The target, a putative bacterial pre-16S rRNA nuclease, has this sequence: MATEINKSRILSIDYGSRRIGVAISDPLQILAQPLPTIQVVNLKQTLREIKKIVAERDVSKIVVGMPFHLKGTVGQTAQQVEAFIEALERRVDVPIQKWDERFSSIAAEKIIREMGKSPHRHRDKIDQIAALLILQSYLDYLNSKKKS

The starting design, a 94-residue minibinder, has this one: MKEERRKRDEELKKRFEEKFPESLKEFFPEYKEEYGGDREKLRRIFEIVDEMFDRNVEKVFERAEEKGMSFEEYEEALEFAFDRAFTILYILVE

Predicted complex (target, then binder):
Amino acid sequence: MATEINKSRILSIDYGSRRIGVAISDPLQILAQPLPTIQVVNLKQTLREIKKIVAERDVSKIVVGMPFHLKGTVGQTAQQVEAFIEALERRVDVPIQKWDERFSSIAAEKIIREMGKSPHRHRDKIDQIAALLILQSYLDYLNSKKKS
Amino acid sequence: MKEERRKRDEELKKRFEEKFPESLKEFFPEYKEEYGGDREKLRRIFEIVDEMFDRNVEKVFERAEEKGMSFEEYEEALEFAFDRAFTILYILVE
């Protein structure tokens, strides 16, 4: 049917208290592309912006990066991400998947350093690249699983 | 019919690849100044983006073989791969 809506894009989120990295897939869930970083003013406004993207981009699933296997200060960061996921779950109708972001964040910083840029001076770029890598690794996992 | 679709898809890939180098030339002179004339770093950025694009096109081809994409779906995926390459280039060279 020509009017059938395909809600098949996947959105990824790299959560931060000041900035949120965002990436989105193509409708066939093969490739990921970064979106503009969300600047955090407050949680309510952030959730509204994400809900708008979900509706406007036909998103069917959200992937949120998690700092697995960390403790101490990073454990507190994981608690902040969990609280964010709980709040987001109340605002959107699509499933939210937790995904290991450790390798994606390391890879994003490495890319920025290879370009001769300081990670501290280019945090929004790191957030965009990290969100992209989180989503791309998830898409690659999904597609490799379908082959087996 | 699958063979004719594949030939058309290869032609579309070639068209996107030809368009990609022209856009990089438009960016290259401006970003030379920003990087202090470090031609090697700018060349490295272009190489990374070009390799990513090639790998991403291969992913699209592999998926098309597995799922039997329609022509429109394939064109959309290739256009997405192109837009992705430019977006990453803008992020890396800014």

The site on the target includes a stretch of strand and loop from S25 to P34, with nonpolar L28, I30 and L31, and helical surfaces bearing M115, I129, L132 and, further along, the polar D140, N143 and K147. The binder meets it with its second and third helices. All structures and binding effects here are computed predictions, not experimental findings. Each round alters the best design so far, called the parent sequence, and is judged against it. Substitutions always refer to the binder.

Is K67R predicted to be tolerated without loss of affinity? Yes, and predicted affinity even improves. Binder K67, in the second helix, only grazes target K146. Arginine hydrogen bonds to target N143 and the backbone of L28, while binder T87 gains a hydrogen bond to target Q33. The branched guanidinium group can bridge separate acceptors, which probably outweighs the nearby positive charge of K146. K67R enters the parent sequence.

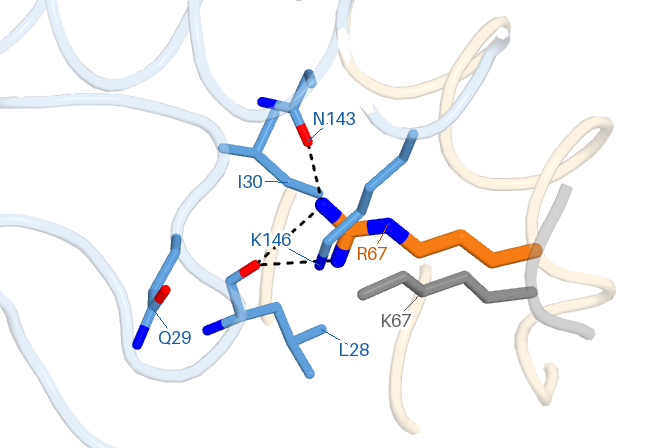
K67R near target L28, I30, N143 and K146, with the old side chain gray, the new one orange and target residues blue. The close-ups each come from a single predicted structure, whose polar contacts are dashed; some don't hold up in repeat predictions, and the text doesn't count them.

Is modelled binding preserved, improved, or reduced following K41T/N56F/T87Y? Greatly reduced, and the model cannot place the binder reliably. In the parent, K41 skims target M115 and G116, N56 rests against target L31, and T87 hydrogen bonds to target Q33 beside P34. Introducing two large rings may crowd the interface, but no single substitution can be blamed.

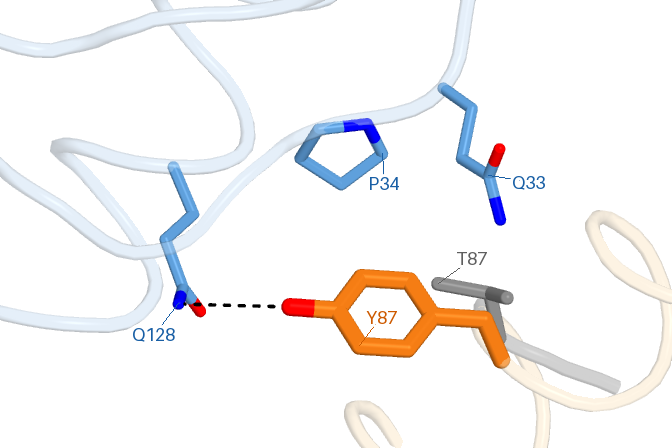
T87Y with target Q33, P34 and Q128.

What does I91L do to the binder's predicted affinity? It lowers it sharply, leaving no dependable model of the complex. Binder I91, near the end of the third helix, nestles against target P34, K125 and Q128, with a backbone hydrogen bond to K125. Leucine is just as nonpolar and differs only in its branching, so these contacts do not explain so large a loss.

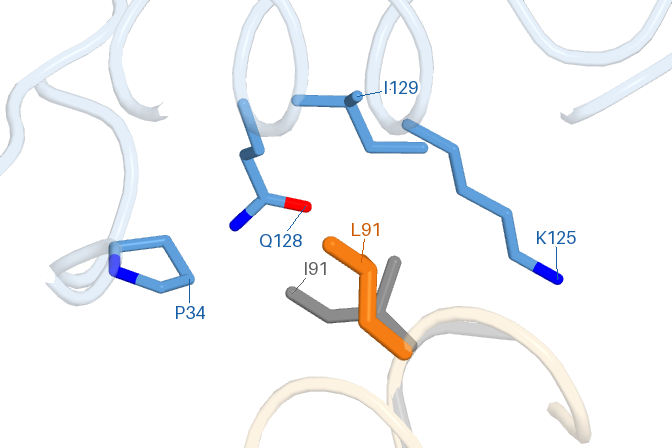
I91L with target P34, K125, Q128 and I129.

Is the Y35V/A81F/R84S variant predicted to bind more strongly? No, it appears to bind far more weakly, with no settled position on the target. Binder Y35 is a loop residue without lasting target contact, and A81 only brushes target L31. R84, however, hydrogen bonds to the backbone of target A32 and lies against Q33 and L132. Serine is probably too short to do the same, though the other substitutions could also contribute.

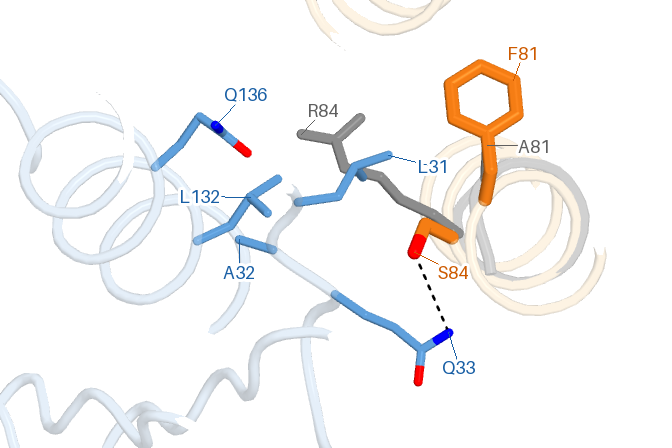
R84S and A81F with target L31, A32, Q33, L132 and Q136.

In plain terms, is R63N expected to help or harm binding? Neither, really. Binder R63, in the second helix, touches target I30 and N143 but brings its positive charge near K147. Asparagine keeps only the I30 contact. Relief from repulsion may offset the lost packing, and the parent keeps R63.

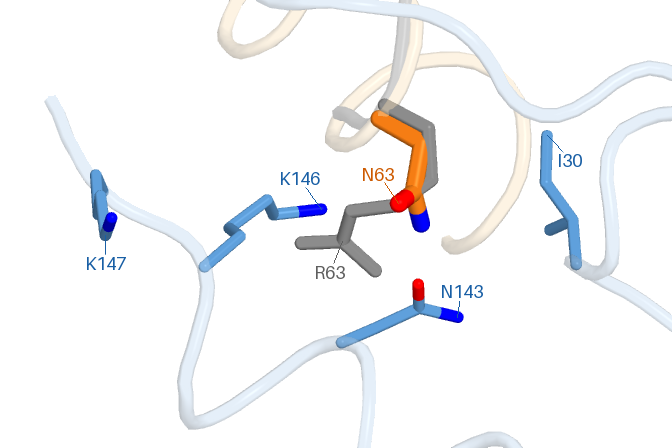
R63N with target I30, N143, K146 and K147.

Does L92Y help or hurt in the model? It hurts badly, and no trustworthy bound arrangement emerges. Binder L92, at the end of the third helix, sits against target M115. Leucine suits that flexible, greasy side chain, whereas tyrosine's rigid ring and polar hydroxyl may be hard to accommodate.

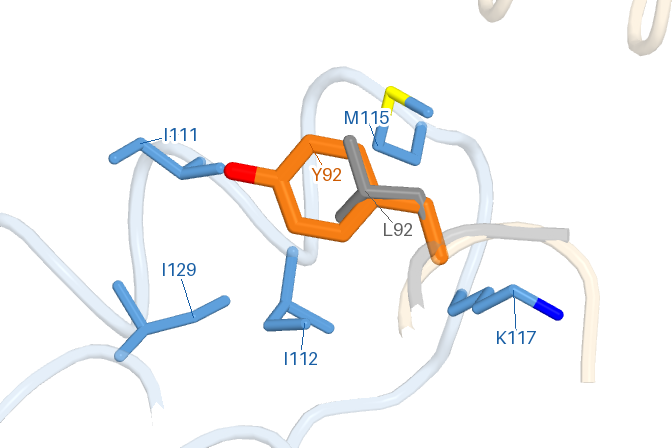
L92Y with target I111, I112, M115, K117 and I129.

Is I48F/E66R/I91L tolerated without loss of predicted affinity? Yes, it is about unchanged. Binder F48 keeps the contact with target M115 and adds I111. R66 gives up the glutamate's salt bridge to target K147 for a hydrogen bond to the backbone of N143. L91 touches target K125, Q128 and I129 but leaves P34. Binder R63 also gains a hydrogen bond to N143 as R67 loses its own, and I88 slips off target L132.

Gains and losses seem to cancel, and the parent stays. Since I91L alone fared so poorly, its effect appears to depend on the surrounding sequence.

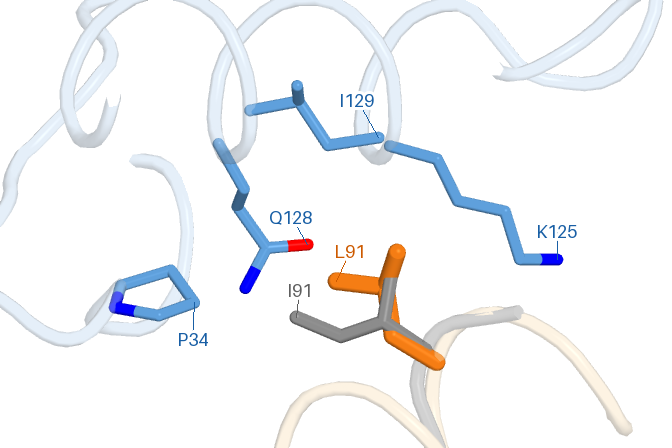
I91L with target P34, K125, Q128 and I129.

Following F80H, is predicted binding preserved, improved, or reduced? Severely reduced, with the binder's placement now uncertain. Binder F80, in the third helix, lies across target S25, D26, L31, A32 and Q33. Histidine is smaller and more polar, so it probably fills this spot less well and costs more to bury.

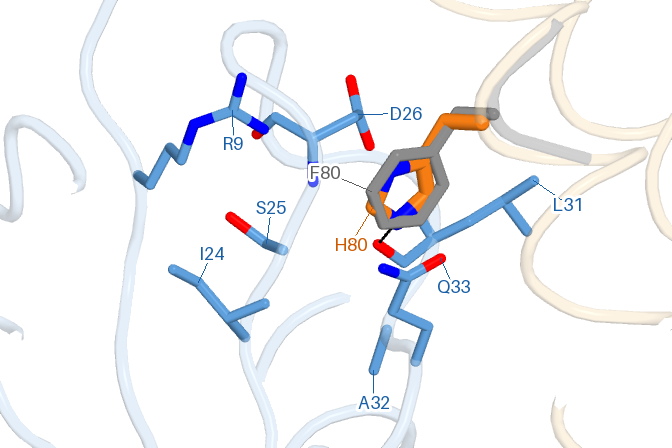
F80H with target R9, I24, S25, D26, L31, A32 and Q33.

What does F80Y do to modelled affinity? It lowers it steeply, again without a credible complex. Tyrosine keeps the ring that lies along target S25, D26 and L31 to Q33, adding only a hydroxyl. Together with histidine, this suggests a snug site that accepts polar ring atoms poorly.

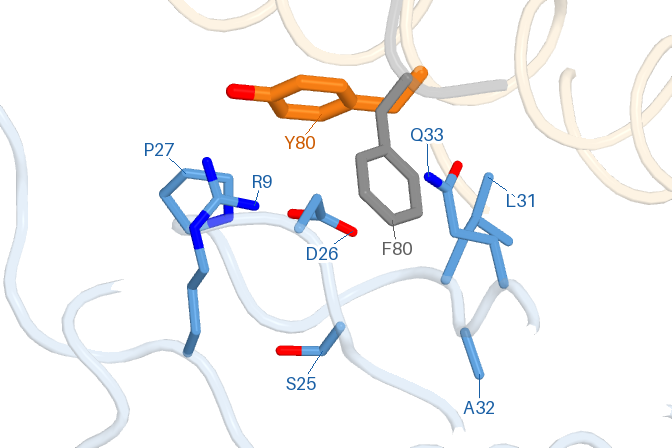
F80Y with target R9, S25, D26, P27, L31, A32 and Q33.

Is the Y35L/I45L/E66Q variant predicted to bind more strongly? No, it appears much weaker, and the model finds no convincing fit. In the parent, I45 touches target M115, E66 forms a salt bridge with target K147, and Y35 has no persistent target partner. Glutamine cannot form that bridge, but the variant with R66 lost it too and held steady. Altered packing at M115 or within the binder may matter, though the cause remains unresolved.

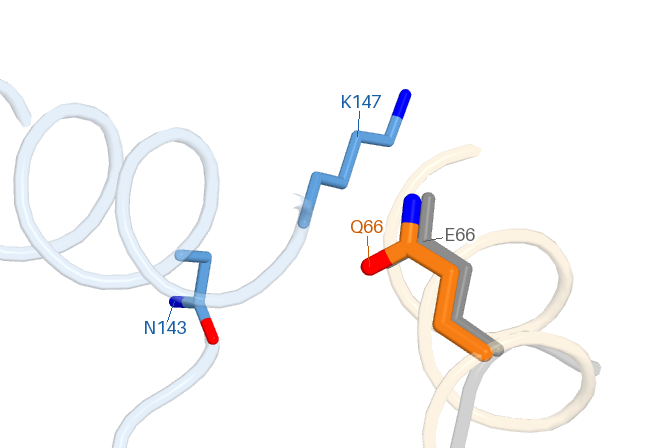
E66Q with target N143 and K147.

Put simply, does I45Y help or harm predicted binding? It harms it considerably. Binder I45, in the second helix, leans on target M115, while tyrosine holds no stable target contact. Binder K59 and R84 now touch target L31 and T87 settles against Q33, but R84 leaves L132. The larger ring probably cannot fit where isoleucine does, and the new contacts do not compensate.

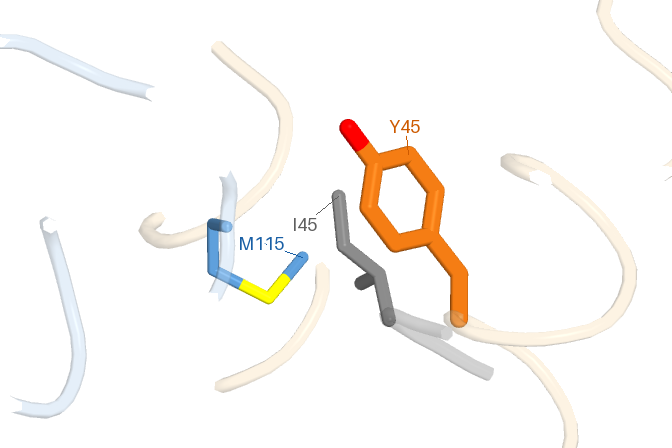
I45Y with target M115.

Is N56A predicted to help or hurt? It helps. Both asparagine and alanine at this second-helix position touch target L31, but alanine presents a small nonpolar surface and favors a helix, either of which could explain the gain. Binder K59 now reaches target L31 and Q136, and E76 forms a salt bridge with target K7. The improvement comes despite lost contacts of binder I48, F80 and R84 with target M115, A32 and L132, respectively. N56A joins K67R in the parent sequence.

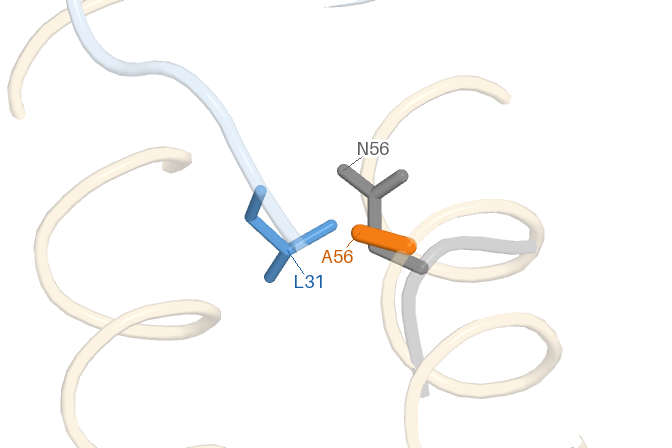
N56A with target L31.

Is A56E tolerated without loss of modelled affinity? No, much of it is lost. Glutamate still touches target L31, but binder K59 loses target Q136. Renewed contact between binder I48 and target M115 and a salt bridge from binder E66 to target K147 are not enough, and binder R63 now sits near that same positive lysine. A charge beside leucine is probably costly to bury, consistent with alanine also outperforming polar asparagine.

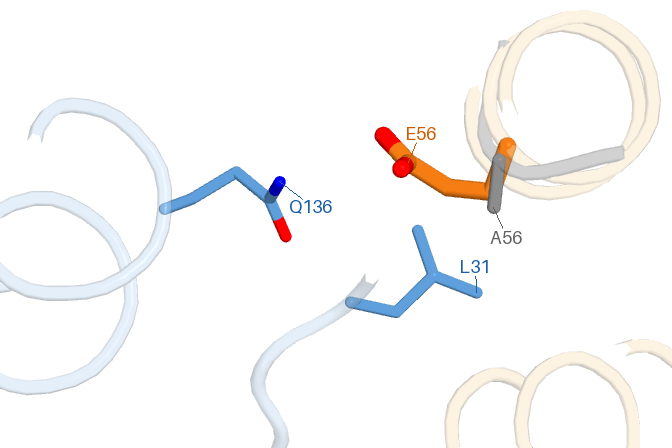
A56E with target L31 and Q136.

Is computed binding preserved, improved, or reduced following I91L in the parent that carries A56? Preserved. Leucine retains target K125, Q128 and I129 and gives up P34. Binder I48 regains target M115 and E66 bridges to K147, while L92 loses target I111. The substitution that was so damaging in an earlier parent is neutral here, for reasons the contacts leave unclear. With no gain, I91 stays.

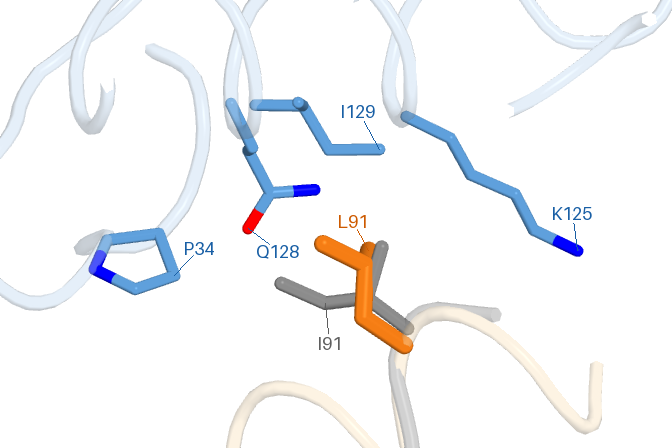
I91L with target P34, K125, Q128 and I129.

What does L92Q do to expected affinity? It lowers it substantially. In this parent, L92 touches target I111 and M115 and makes a backbone hydrogen bond to K117. Glutamine keeps only M115, while binder R84 gains packing against target Q33 and T87 loses it. With tyrosine also faring poorly, this nonpolar patch seems to prefer an aliphatic partner.

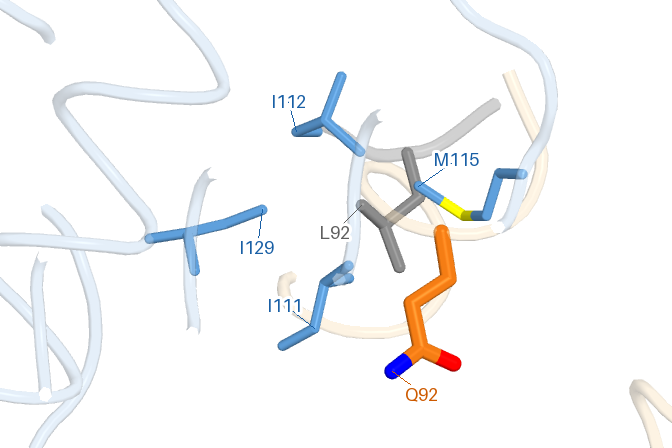
L92Q with target I111, I112, M115 and I129.

Is the P29E/E73D/T87I variant predicted to bind more strongly? Yes, it appears to. Binder position 29, in the first helix, stays clear of the target with either residue. In the third helix, D73 keeps the contact with target L28 and adds a salt bridge to K7. I87 gives up threonine's hydrogen bond to target Q33 but still lies against Q33 and P34. Binder I48, M69 and R84 gain contacts with target M115, L28 and Q33, respectively.

The new charge pair, a greasier surface against proline, or a steadier first helix could each contribute, but none is tested alone. All three substitutions enter the parent sequence.

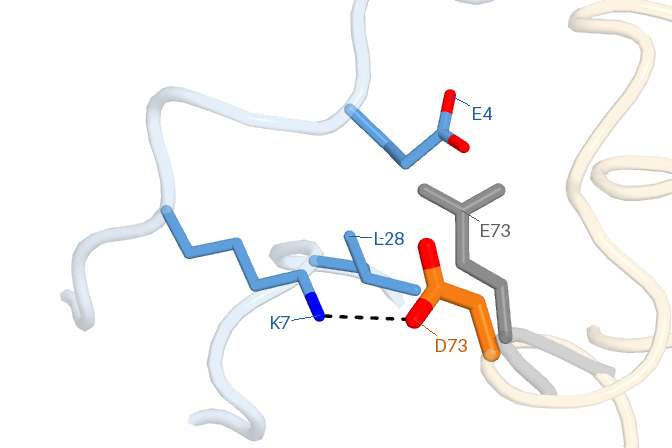
E73D with target E4, K7 and L28.

Plainly, is K41Q/R63I/E94N expected to help or harm binding? It harms it. Binder Q41 touches target K117, where lysine touched M115 and G116. I63 keeps target I30 and N143 without the repulsion from K147. At the binder's tail, N94 shifts a backbone hydrogen bond from target K117 to K125. Binder R44, K59 and L92 gain contacts with target M115, I30 and K117, respectively, but I91 loses target I129. Rearrangement near the tail may be responsible, though the effects cannot be separated. The parent is kept.

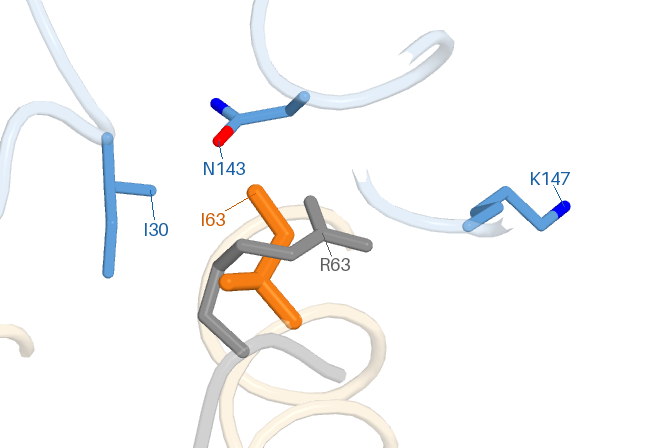
R63I with target I30, N143 and K147.

The best design overall carries P29E/N56A/K67R/E73D/T87I. It is predicted to bind far better than the start, with a confidently modelled interface, and its sequence is: MKEERRKRDEELKKRFEEKFPESLKEFFEEYKEEYGGDREKLRRIFEIVDEMFDRAVEKVFERAEERGMSFEDYEEALEFAFDRAFIILYILVE

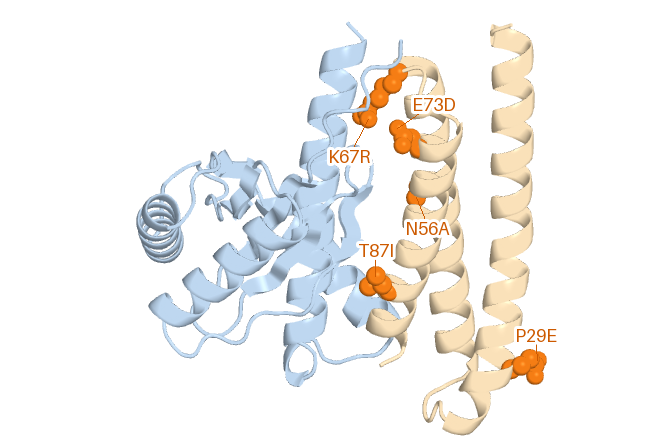
The final complex, with the target pale blue, the binder pale orange and side chains that differ from the start as orange spheres.

The predictions favor a binder with closely fitted nonpolar side chains: phenylalanine at 80 against target S25, D26, L31 and Q33, alanine at 56 against L31, and aliphatic residues at 45 and 92 near M115. Binder I87, I88 and I91 cover target P34 and the helix bearing I129 and L132, with leucine at 91 acceptable only in some backgrounds.

Around this core, they favor arginine at 67 to link target N143 with the L28 backbone. The best design also uses R84 to hydrogen bond to target A32 and Q136, and pairs binder D73, R44 and K59 with target K7, E114 and D140, though these are not tested individually. Position 63 accepts asparagine as well as arginine. The models argue against polar rings at 80, tyrosine at 45 or 92, glutamine at 92, and a negative charge at 56.